Client: I have an antibody Fv and its target, an XRE family transcriptional regulator from Weissella.

The target sequence is: MTELEIAAKKTKEKFDIARIKSGLGYKDVAAMLNVKPQQFSRALTGTQPRGIQIQKAAARIYNIEI

The starting design is: VH: EVQLVQSGGGLVQPGRSLRLSCTASGFTSSYDLMSWVRQAPGKGLEWVGFILNIRGRVTTEYAASVKGRFTISRDDSKSIAYLQMNSLKTEDTAVYYCTRLVGYELYWGQGTLVTVSS VL: DVVMTQSPLSLPVTPGEPASISCRSSQSLSEFLVSGNPDWYLQKPGQSPQLLIYLTDDRASGVPDRFSGSGSGTDFTLKISRVEAEDVGVYYCMQFPYLGVLTFGPGTKVDIK

A model of the two together, with the target as the first chain:
């Protein structure tokens, strides 16, 4: 597993924890961002600029550091 | 096009009440976060409170300086948010902005001046 | 609670020269955490704040590319590569220590020398 893949997995784990602790589901956050659920789901492990942008916005909503 | 249009400001005496309105246009959503921010003359921006609607579940929070005196409400059928300000103090004098988070960006109303003075 | 600071608080500039504004958030032991993805606003005299940069480094629509944002953790920077006369005003960094709550820096007043 590359360093980039390891970092992406750690980031996804942070979102999974935040979802459970907050009770705010991925569908809710995707809707708040005007992003389709499938695009949101792919973004949580993505490394492309659009995926990183979605991760930053979601981290803000969940109030976590990534 | 997202627009926030504010009304309801003015000059009031300490201890009195005033209600501000903020009308949103250009979108509809079952997920909606609206906040109030104020700016005293010559000072910086200060968060006042928010109202959040997620699938009909409404949550409000307030800054400590206004909690118990200010109430935020909304009428989703008209896309209006309200700031009810009771027991006003001279230190509440400010321009009041409503804001709305749409996607990644906060949108701001034009501001409404509230002056609390004898 | 999260405290935001900005440096400098006053920044006299000469048109055509670069400018840089720093924003720092405190770390907090409260249940509220800083997201680490600030927005930057410009408030021109008599106007409401206008968004320049969101999520640390993404330029808002219509914002000239002379504006750029950077940083991570608790330290963030707004840069103007070549200051123009219309850039005069007060610059604020802003973060969400928790959803819906907005925390602003004290502002940096940018003026022409």
């Amino acid at each position: 597993m590359t360093e980039l893949e390891i970092a992406a997995k750690k980031t996804k784990e942070k979102f999974d924890i935040a979802r459970i602790k907050s009770g705010l589901g991925y569908k809710d956050v995707a809707a708040m961002l005007n992003v389709k659920p499938q695009q949101f789901s792919r973004a949580l492990t993505g490394t492309q600029p659009r995926g990183i942008q979605i991760q930053k916005a979601a981290a803000r909503i969940y109030n976590i550091e990534i | 096009e997202v627009q926030l249009v504010q009304s309801g400001g003015g000059l009031v005496q300490p201890g009195r009440s005033l209600r501000l309105s903020c009308t949103a246009s250009g979108f509809t959503s079952s997920y909606d976060l609206m906040s109030w921010v104020r700016q005293a003359p010559g000072k910086g921006l200060e968060w006042v409170g928010f109202i959040l609607n997620i699938r009909g579940r409404v949550t409000t929070e307030y800054a400590a300086s206004v909690k118990g005196r200010f109430t935020i409400s909304r009428d989703d059928s008209k896309s209006i948010a309200y700031l009810q300000m009771n027991s006003l103090k001279t230190e509440d004098t400010a321009v009041y902005y409503c804001t709305r988070l749409v996607g990644y960006e906060l949108y701001w109303g034009q501001g409404t001046l509230v002056t609390v003075s004898s | 609670d999260v405290v935001m600071t900005q440096s400098p608080l006053s920044l006299p500039v000469t048109p055509g020269e670069p400018a840089s504004i720093s924003c720092r958030s405190s770390q907090s032991l409260s249940e509220f955490l800083v997201s680490g993805n600030p927005d930057w606003y410009l408030q021109k005299p008599g106007q409401s704040p206008q968004l320049l940069i969101y999520l640390t480094d993404d330029r808002a629509s219509g914002v000239p590319d002379r504006f750029s944002g950077s940083g991570s953790g608790t330290d963030f920077t707004l840069k103007i590569s070549r200051v123009e006369a219309e850039d005069v005003g007060v610059y604020y960094c802003m973060q969400f220590p928790y959803l819906g709550v907005l925390t602003f820096g004290p502002g940096t007043k940018v003026d022409i020398k």

How does it sit?

Consultant: Every structure and binding effect here is a model prediction, not an experimental finding. Numbering is sequential along each chain, with HC marking the heavy chain and LC the light; residues with neither label are the target's.

The site is mostly helical. At one end, HC Tyr31 and HC Arg55 engage Asp28. HC Tyr104, in CDR-H3, lies against Leu33, Gln53 and Ala57 and hydrogen-bonds to Arg50. The light chain surrounds two positive residues: LC Asp57 and LC Asp58 pair with Lys56, LC Asp39 pairs with Arg60, and LC Leu55 rests against both.

Client: Would you expect LC Tyr98Lys to loosen the hold on the target?

Consultant: No, it is predicted to tighten it, and this mutant becomes the current lead. Tyrosine and lysine alike only graze Asn63 from this CDR-L3 position, and LC Ser35 stops packing against Arg60, so the contacts don't explain the gain.

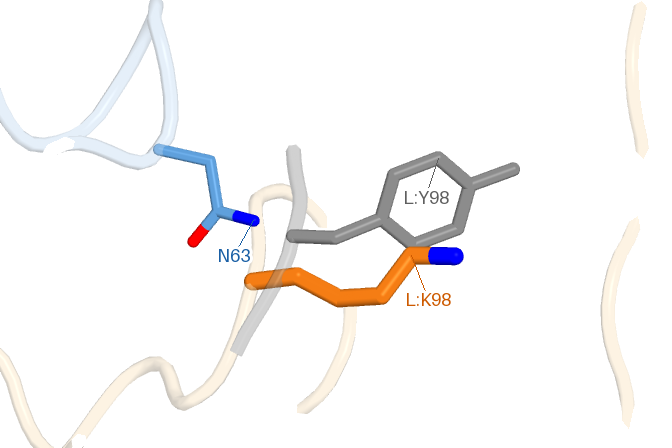
LC Tyr98Lys beside Asn63, with the old side chain gray, the new one orange and target residues blue. Throughout, dashed lines are the polar contacts of just the one model drawn; a bond that most other predictions lack is treated as absent in the text.

Client: Does LC Asn37Leu improve binding?

Consultant: Yes, by prediction, so it joins Lys at LC position 98 in the current lead. The CDR-L1 asparagine lies against Lys56 alone, while leucine also reaches Arg60. Both target residues have long hydrocarbon stems beneath their charged tips, which probably suit a nonpolar neighbor.

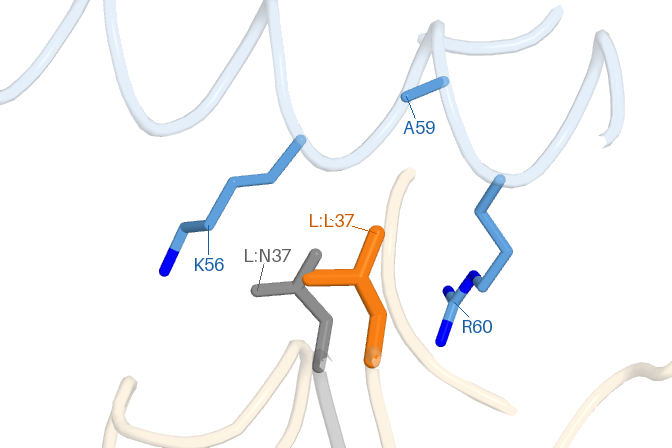
LC Asn37Leu with Lys56, Ala59 and Arg60.

Client: Would one expect the LC Lys98Leu mutant to bind less well than the current lead?

Consultant: Yes, weaker binding is predicted, and the lysine stays. Leucine gives up the faint touch on Asn63, makes no lasting contact of its own, and the pose shifts. Since lysine also outdoes tyrosine, this peripheral spot may prefer a flexible, charged side chain.

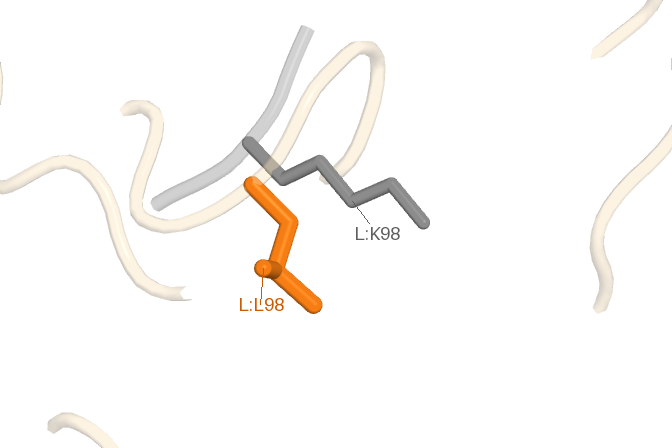
LC Lys98Leu, with the old binder laid onto the new pose and no target residue close enough to draw.

Client: Should HC Arg55Glu, HC Gly103Lys and HC Tyr104Ser together loosen the hold?

Consultant: Yes, the predicted hold is far looser. In CDR-H2, the salt bridge to Asp28 gives way to two negative charges close together. Serine keeps the backbone hydrogen bond to Arg60 but loses the ring's packing on Leu33, Gln53 and Ala57. The new lysine leans on Asn34 and LC Asp58 gains a hydrogen bond to Gln53, apparently too little to compensate. No single edit can be assigned the loss.

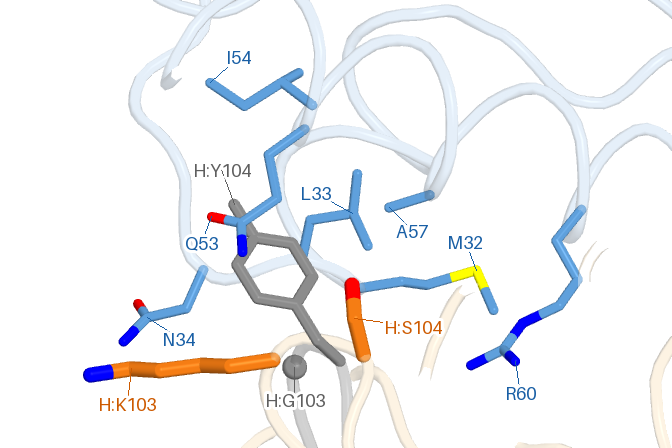
HC Tyr104Ser and HC Gly103Lys with target residues including Leu33, Asn34, Gln53, Ala57 and Arg60.

Client: Is binding better with LC Asp39Gln?

Consultant: No, it is computed to be worse. The CDR-L1 aspartate forms a salt bridge with Arg60, whereas neutral glutamine merely brushes Asn34 in a different pose. That charge pair likely helps position the binder.

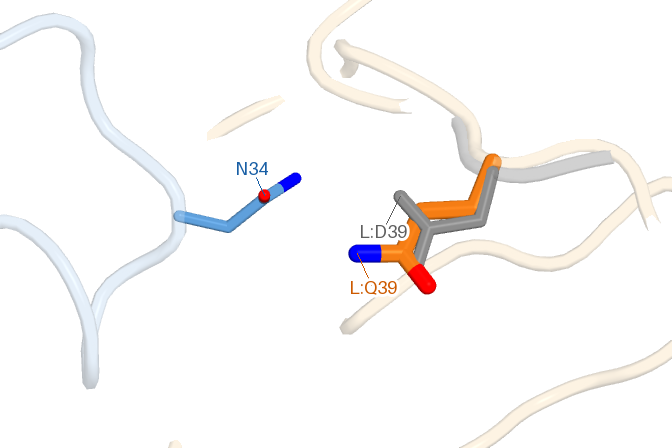
LC Asp39Gln near Asn34, with the old binder laid onto the new pose.

Client: Is HC Tyr31Trp predicted to bind less well than the current lead?

Consultant: Yes, weaker binding is predicted. In CDR-H1, tyrosine hydrogen-bonds to Asp28 and packs against Asp28, Ala31 and Met32. Tryptophan keeps only Met32, and HC Ile54 loses its contact with Leu24. The bigger ring, lacking the hydroxyl, seems a poorer fit.

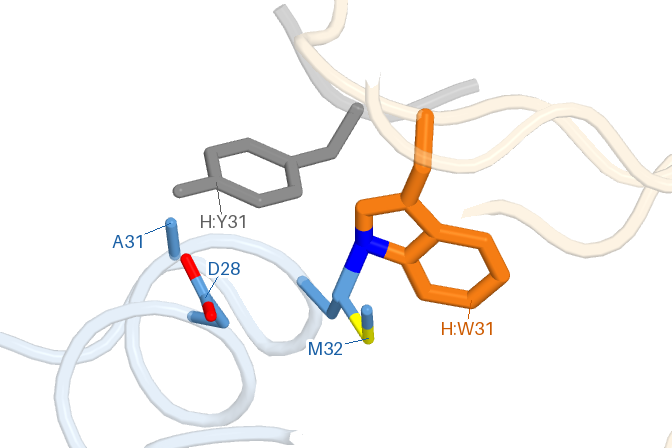
HC Tyr31Trp with Asp28, Ala31 and Met32.

Client: Would HC Tyr31Lys, HC Ile54Asn and HC Tyr104Leu relax the binder's grip?

Consultant: Yes, greatly, in the model. Lysine loses the Asp28 hydrogen bond and only skims Ala31 and Met32. Asparagine barely reaches Leu24, where isoleucine sits snugly. Leucine retains just Gln53 of the tyrosine's partners. LC Asp58 picks up packing on Gln53, but three contact points thin out at once, which plausibly explains the drop.

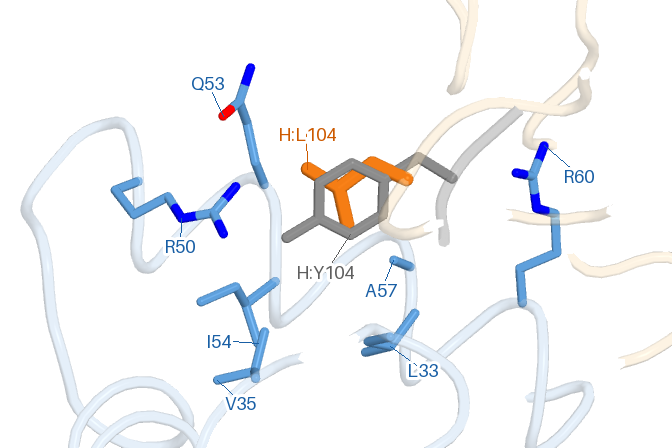
HC Tyr104Leu with target residues including Leu33, Gln53, Ala57 and Arg60.

Client: Does LC Leu55Tyr improve binding?

Consultant: No, predicted binding is far worse. This CDR-L2 leucine nestles against Lys56, Ala57 and Arg60, with a backbone hydrogen bond to Lys56. With tyrosine, the model cannot place the binder reliably. The space may be too tight for a ring.

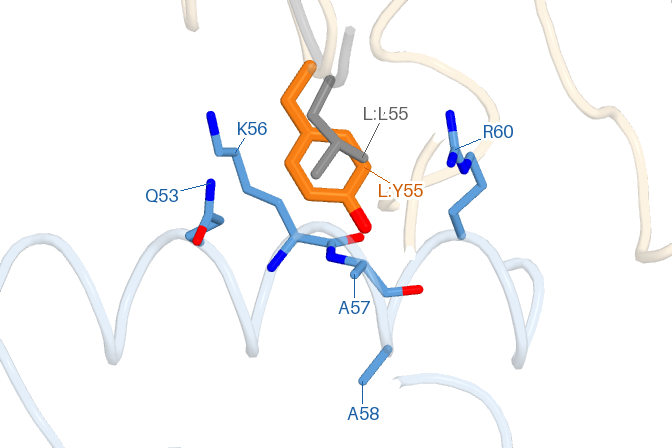
LC Leu55Tyr laid onto the earlier design's pose, with target residues including Lys56, Ala57 and Arg60.

Client: Should a mutant with HC Arg55Asp, HC Gly103Leu and LC Ser35Asn bind less well than the current lead?

Consultant: Yes, much weaker binding is predicted, and no trustworthy pose emerges. The glycine and serine have only faint contacts to lose, while the arginine supplies a salt bridge to Asp28. Reversing that charge is a reasonable suspect, though the other edits may contribute.

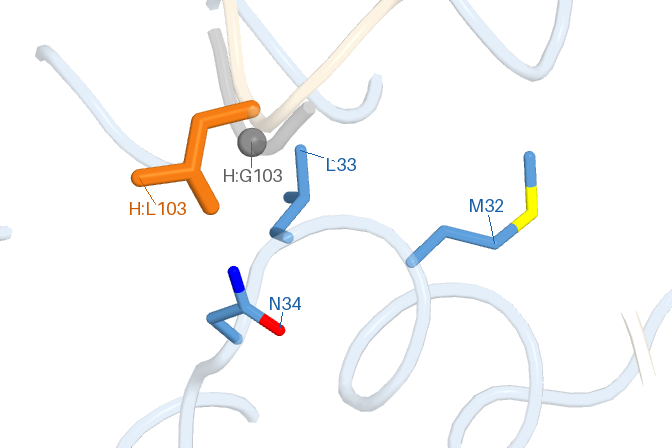
HC Gly103Leu laid onto the earlier design's pose, with Met32, Leu33 and Asn34.

Client: Would you expect LC Leu99Val to slacken the hold?

Consultant: Yes, the computed hold weakens sharply. Both side chains pack on Ile61 from CDR-L3, so the contacts don't account for so large a change. Valine is shorter and branches nearer the backbone, which could spoil the fit or the loop's shape.

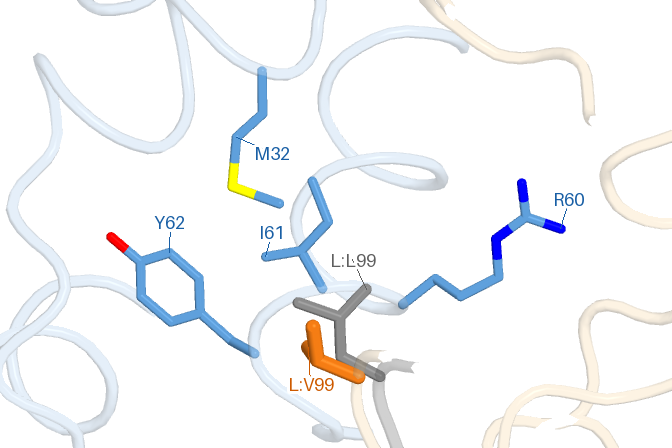
LC Leu99Val with Met32, Arg60, Ile61 and Tyr62.

Client: Do HC Gly103Asp, LC Tyr54Pro and LC Pro97Ser help binding?

Consultant: No, they make predicted binding much worse. Aspartate, like glycine, only grazes Met32, Leu33 and Asn34. The framework tyrosine's hydrogen bond to Gln53 disappears, as does the backbone hydrogen bond from LC Pro97 to Asn63. The pose shifts, parting HC Ile54 from Leu24 and HC Tyr104 from Leu33. Moving prolines in and out may also disturb the backbone.

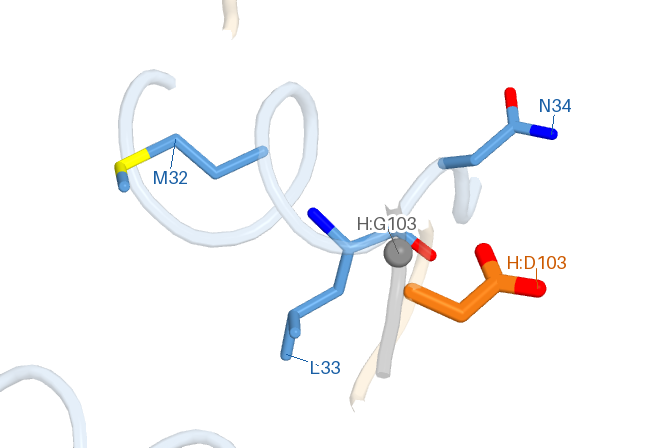
HC Gly103Asp with Met32, Leu33 and Asn34.

Client: Would one expect poorer binding with HC Tyr31Lys, HC Arg55Met and LC Leu33Tyr?

Consultant: Yes, far poorer binding is predicted, without a dependable pose. The heavy-chain edits replace both residues that bond to Asp28, and the light-chain edit replaces a leucine resting on Asn63. Losing the Asp28 anchor is a plausible cause, but this mutant doesn't isolate it.

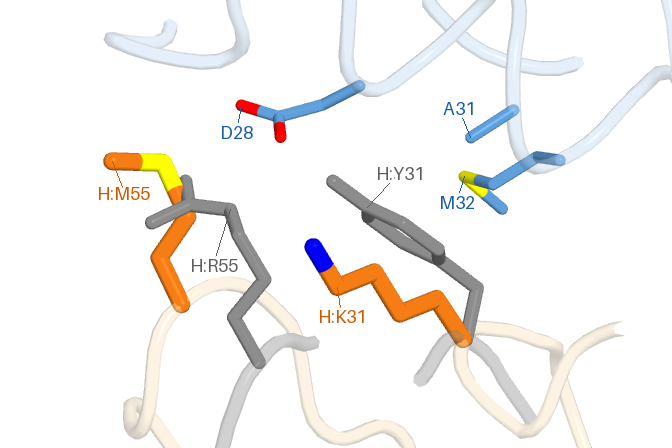
HC Tyr31Lys and HC Arg55Met with Asp28, Ala31 and Met32.

Client: Are LC Leu33Met, LC Tyr54Ala and LC Asp57Glu likely to loosen the hold?

Consultant: Yes, the modelled hold is much looser. Glutamate preserves the salt bridge with Lys56, but methionine leaves Asn63, alanine cannot hydrogen-bond to Gln53, and LC Leu55 loses its backbone bond to Lys56. Keeping the charge pair is seemingly not enough when the surrounding contacts go.

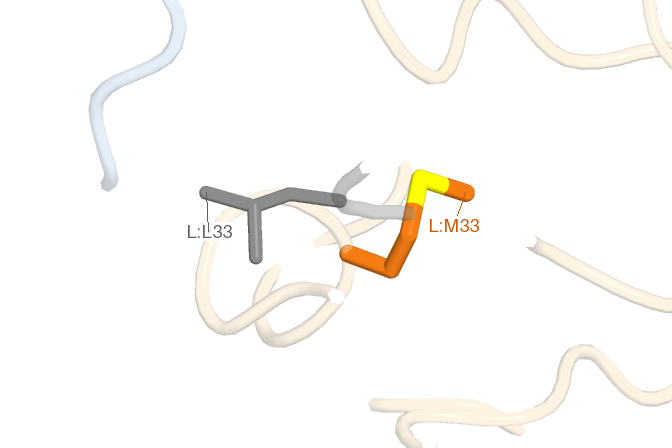
LC Leu33Met, with the old binder laid onto the new pose and no target residue near enough to show.

Client: Does binding improve with HC Tyr31Pro, HC Gly103Arg and LC Leu55Gln?

Consultant: No, it is predicted to be far worse, and the binder's placement is uncertain. Proline removes the ring and hydroxyl that meet Asp28, arginine adds bulk near Leu33, and glutamine puts a polar group where leucine covers Ala57. Any of these could matter.

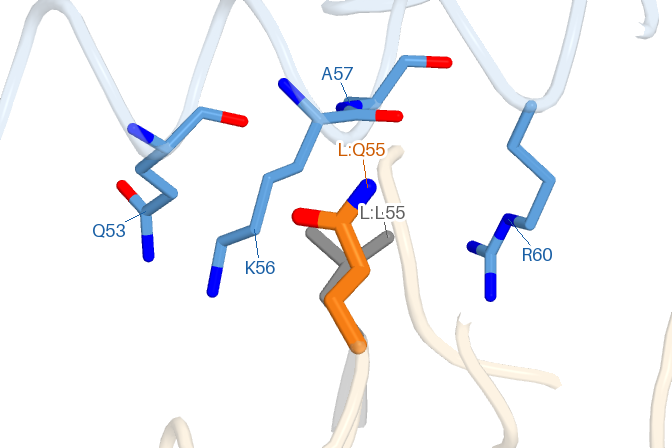
LC Leu55Gln laid onto the earlier design's pose, with Gln53, Lys56, Ala57 and Arg60.

Client: Would you expect a mutant with HC Gly103Ser, HC Tyr104Phe and LC Phe96Met to bind less well than the current lead?

Consultant: No, better binding is predicted, and all three enter the current lead. Serine hydrogen-bonds to the backbone of Leu33, which glycine only brushes. Phenylalanine keeps the tyrosine's contacts and adds packing on Arg50 and Ile54, perhaps settling closer without the hydroxyl. Methionine lies on Arg60 as the old ring does, and LC Asp58 gains packing on Gln53. The credit belongs to the set.

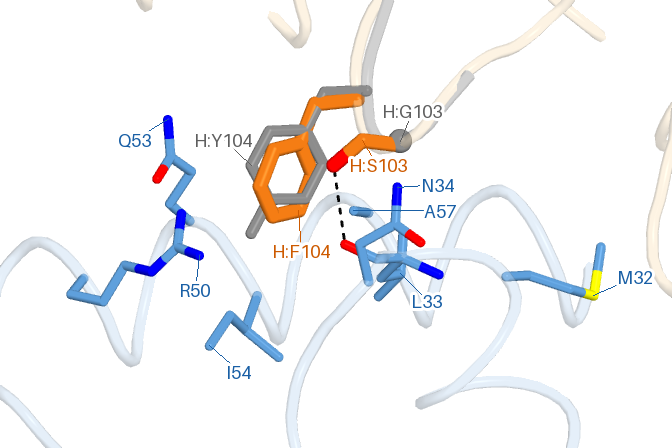
HC Tyr104Phe and HC Gly103Ser with target residues including Leu33, Arg50, Gln53, Ile54 and Ala57.

Client: Would you expect LC Leu33Lys to loosen the hold?

Consultant: No, the predicted hold is about the same, and the edit is not kept. In the current lead this CDR-L1 leucine scarcely meets Asn63. Lysine lies against Glu65 instead, without forming a salt bridge, so one minor contact seems to replace another.

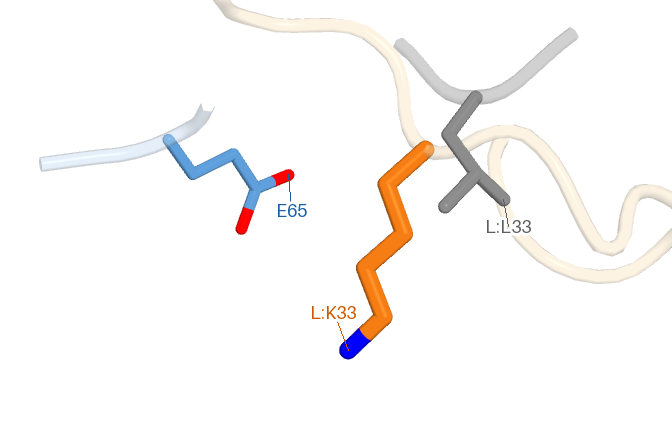
LC Leu33Lys beside Glu65.

Client: Which design is best overall?

Consultant: The one carrying HC Gly103Ser, HC Tyr104Phe, LC Asn37Leu, LC Phe96Met and LC Tyr98Lys. It is predicted to bind far better than the starting design, with a confidently modelled interface.

Its sequence is: VH: EVQLVQSGGGLVQPGRSLRLSCTASGFTSSYDLMSWVRQAPGKGLEWVGFILNIRGRVTTEYAASVKGRFTISRDDSKSIAYLQMNSLKTEDTAVYYCTRLVSFELYWGQGTLVTVSS VL: DVVMTQSPLSLPVTPGEPASISCRSSQSLSEFLVSGLPDWYLQKPGQSPQLLIYLTDDRASGVPDRFSGSGSGTDFTLKISRVEAEDVGVYYCMQMPKLGVLTFGPGTKVDIK

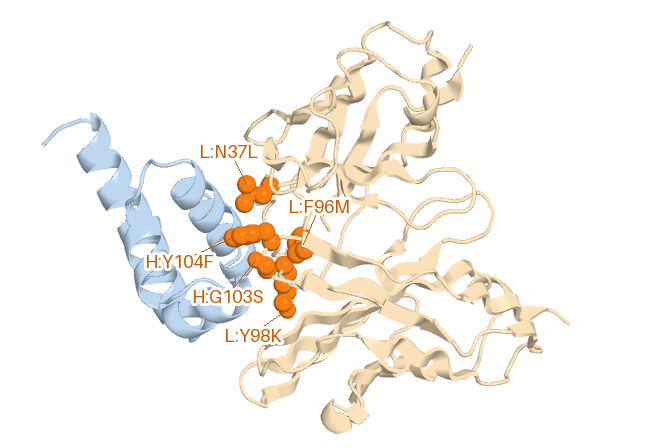
The whole final complex, with the target pale blue, the binder pale orange and side chains that differ from the start as orange spheres.

Client: What does this target want from a binder?

Consultant: The predictions favor both charge pairing and nonpolar packing around Lys56 and Arg60: LC Asp39, LC Asp57 and LC Asp58 for the tips, and LC Leu37 and LC Leu55 for the stems. They also favor HC Tyr31 at Asp28, LC Leu99 against Ile61, and lysine at LC position 98, though the reason for that last is unclear.

Evidence from combined edits is less direct. It points to HC Arg55 opposite Asp28, HC Ile54 on Leu24, LC Tyr54 bonding to Gln53, a small hydrogen-bonding residue at HC position 103, and an aromatic ring at HC position 104 for the patch around Leu33, Ile54 and Ala57.

The predictions argue against neutralizing LC Asp39, enlarging HC Tyr31 or LC Leu55, shortening LC Leu99 and, more tentatively, placing negative charge beside Asp28.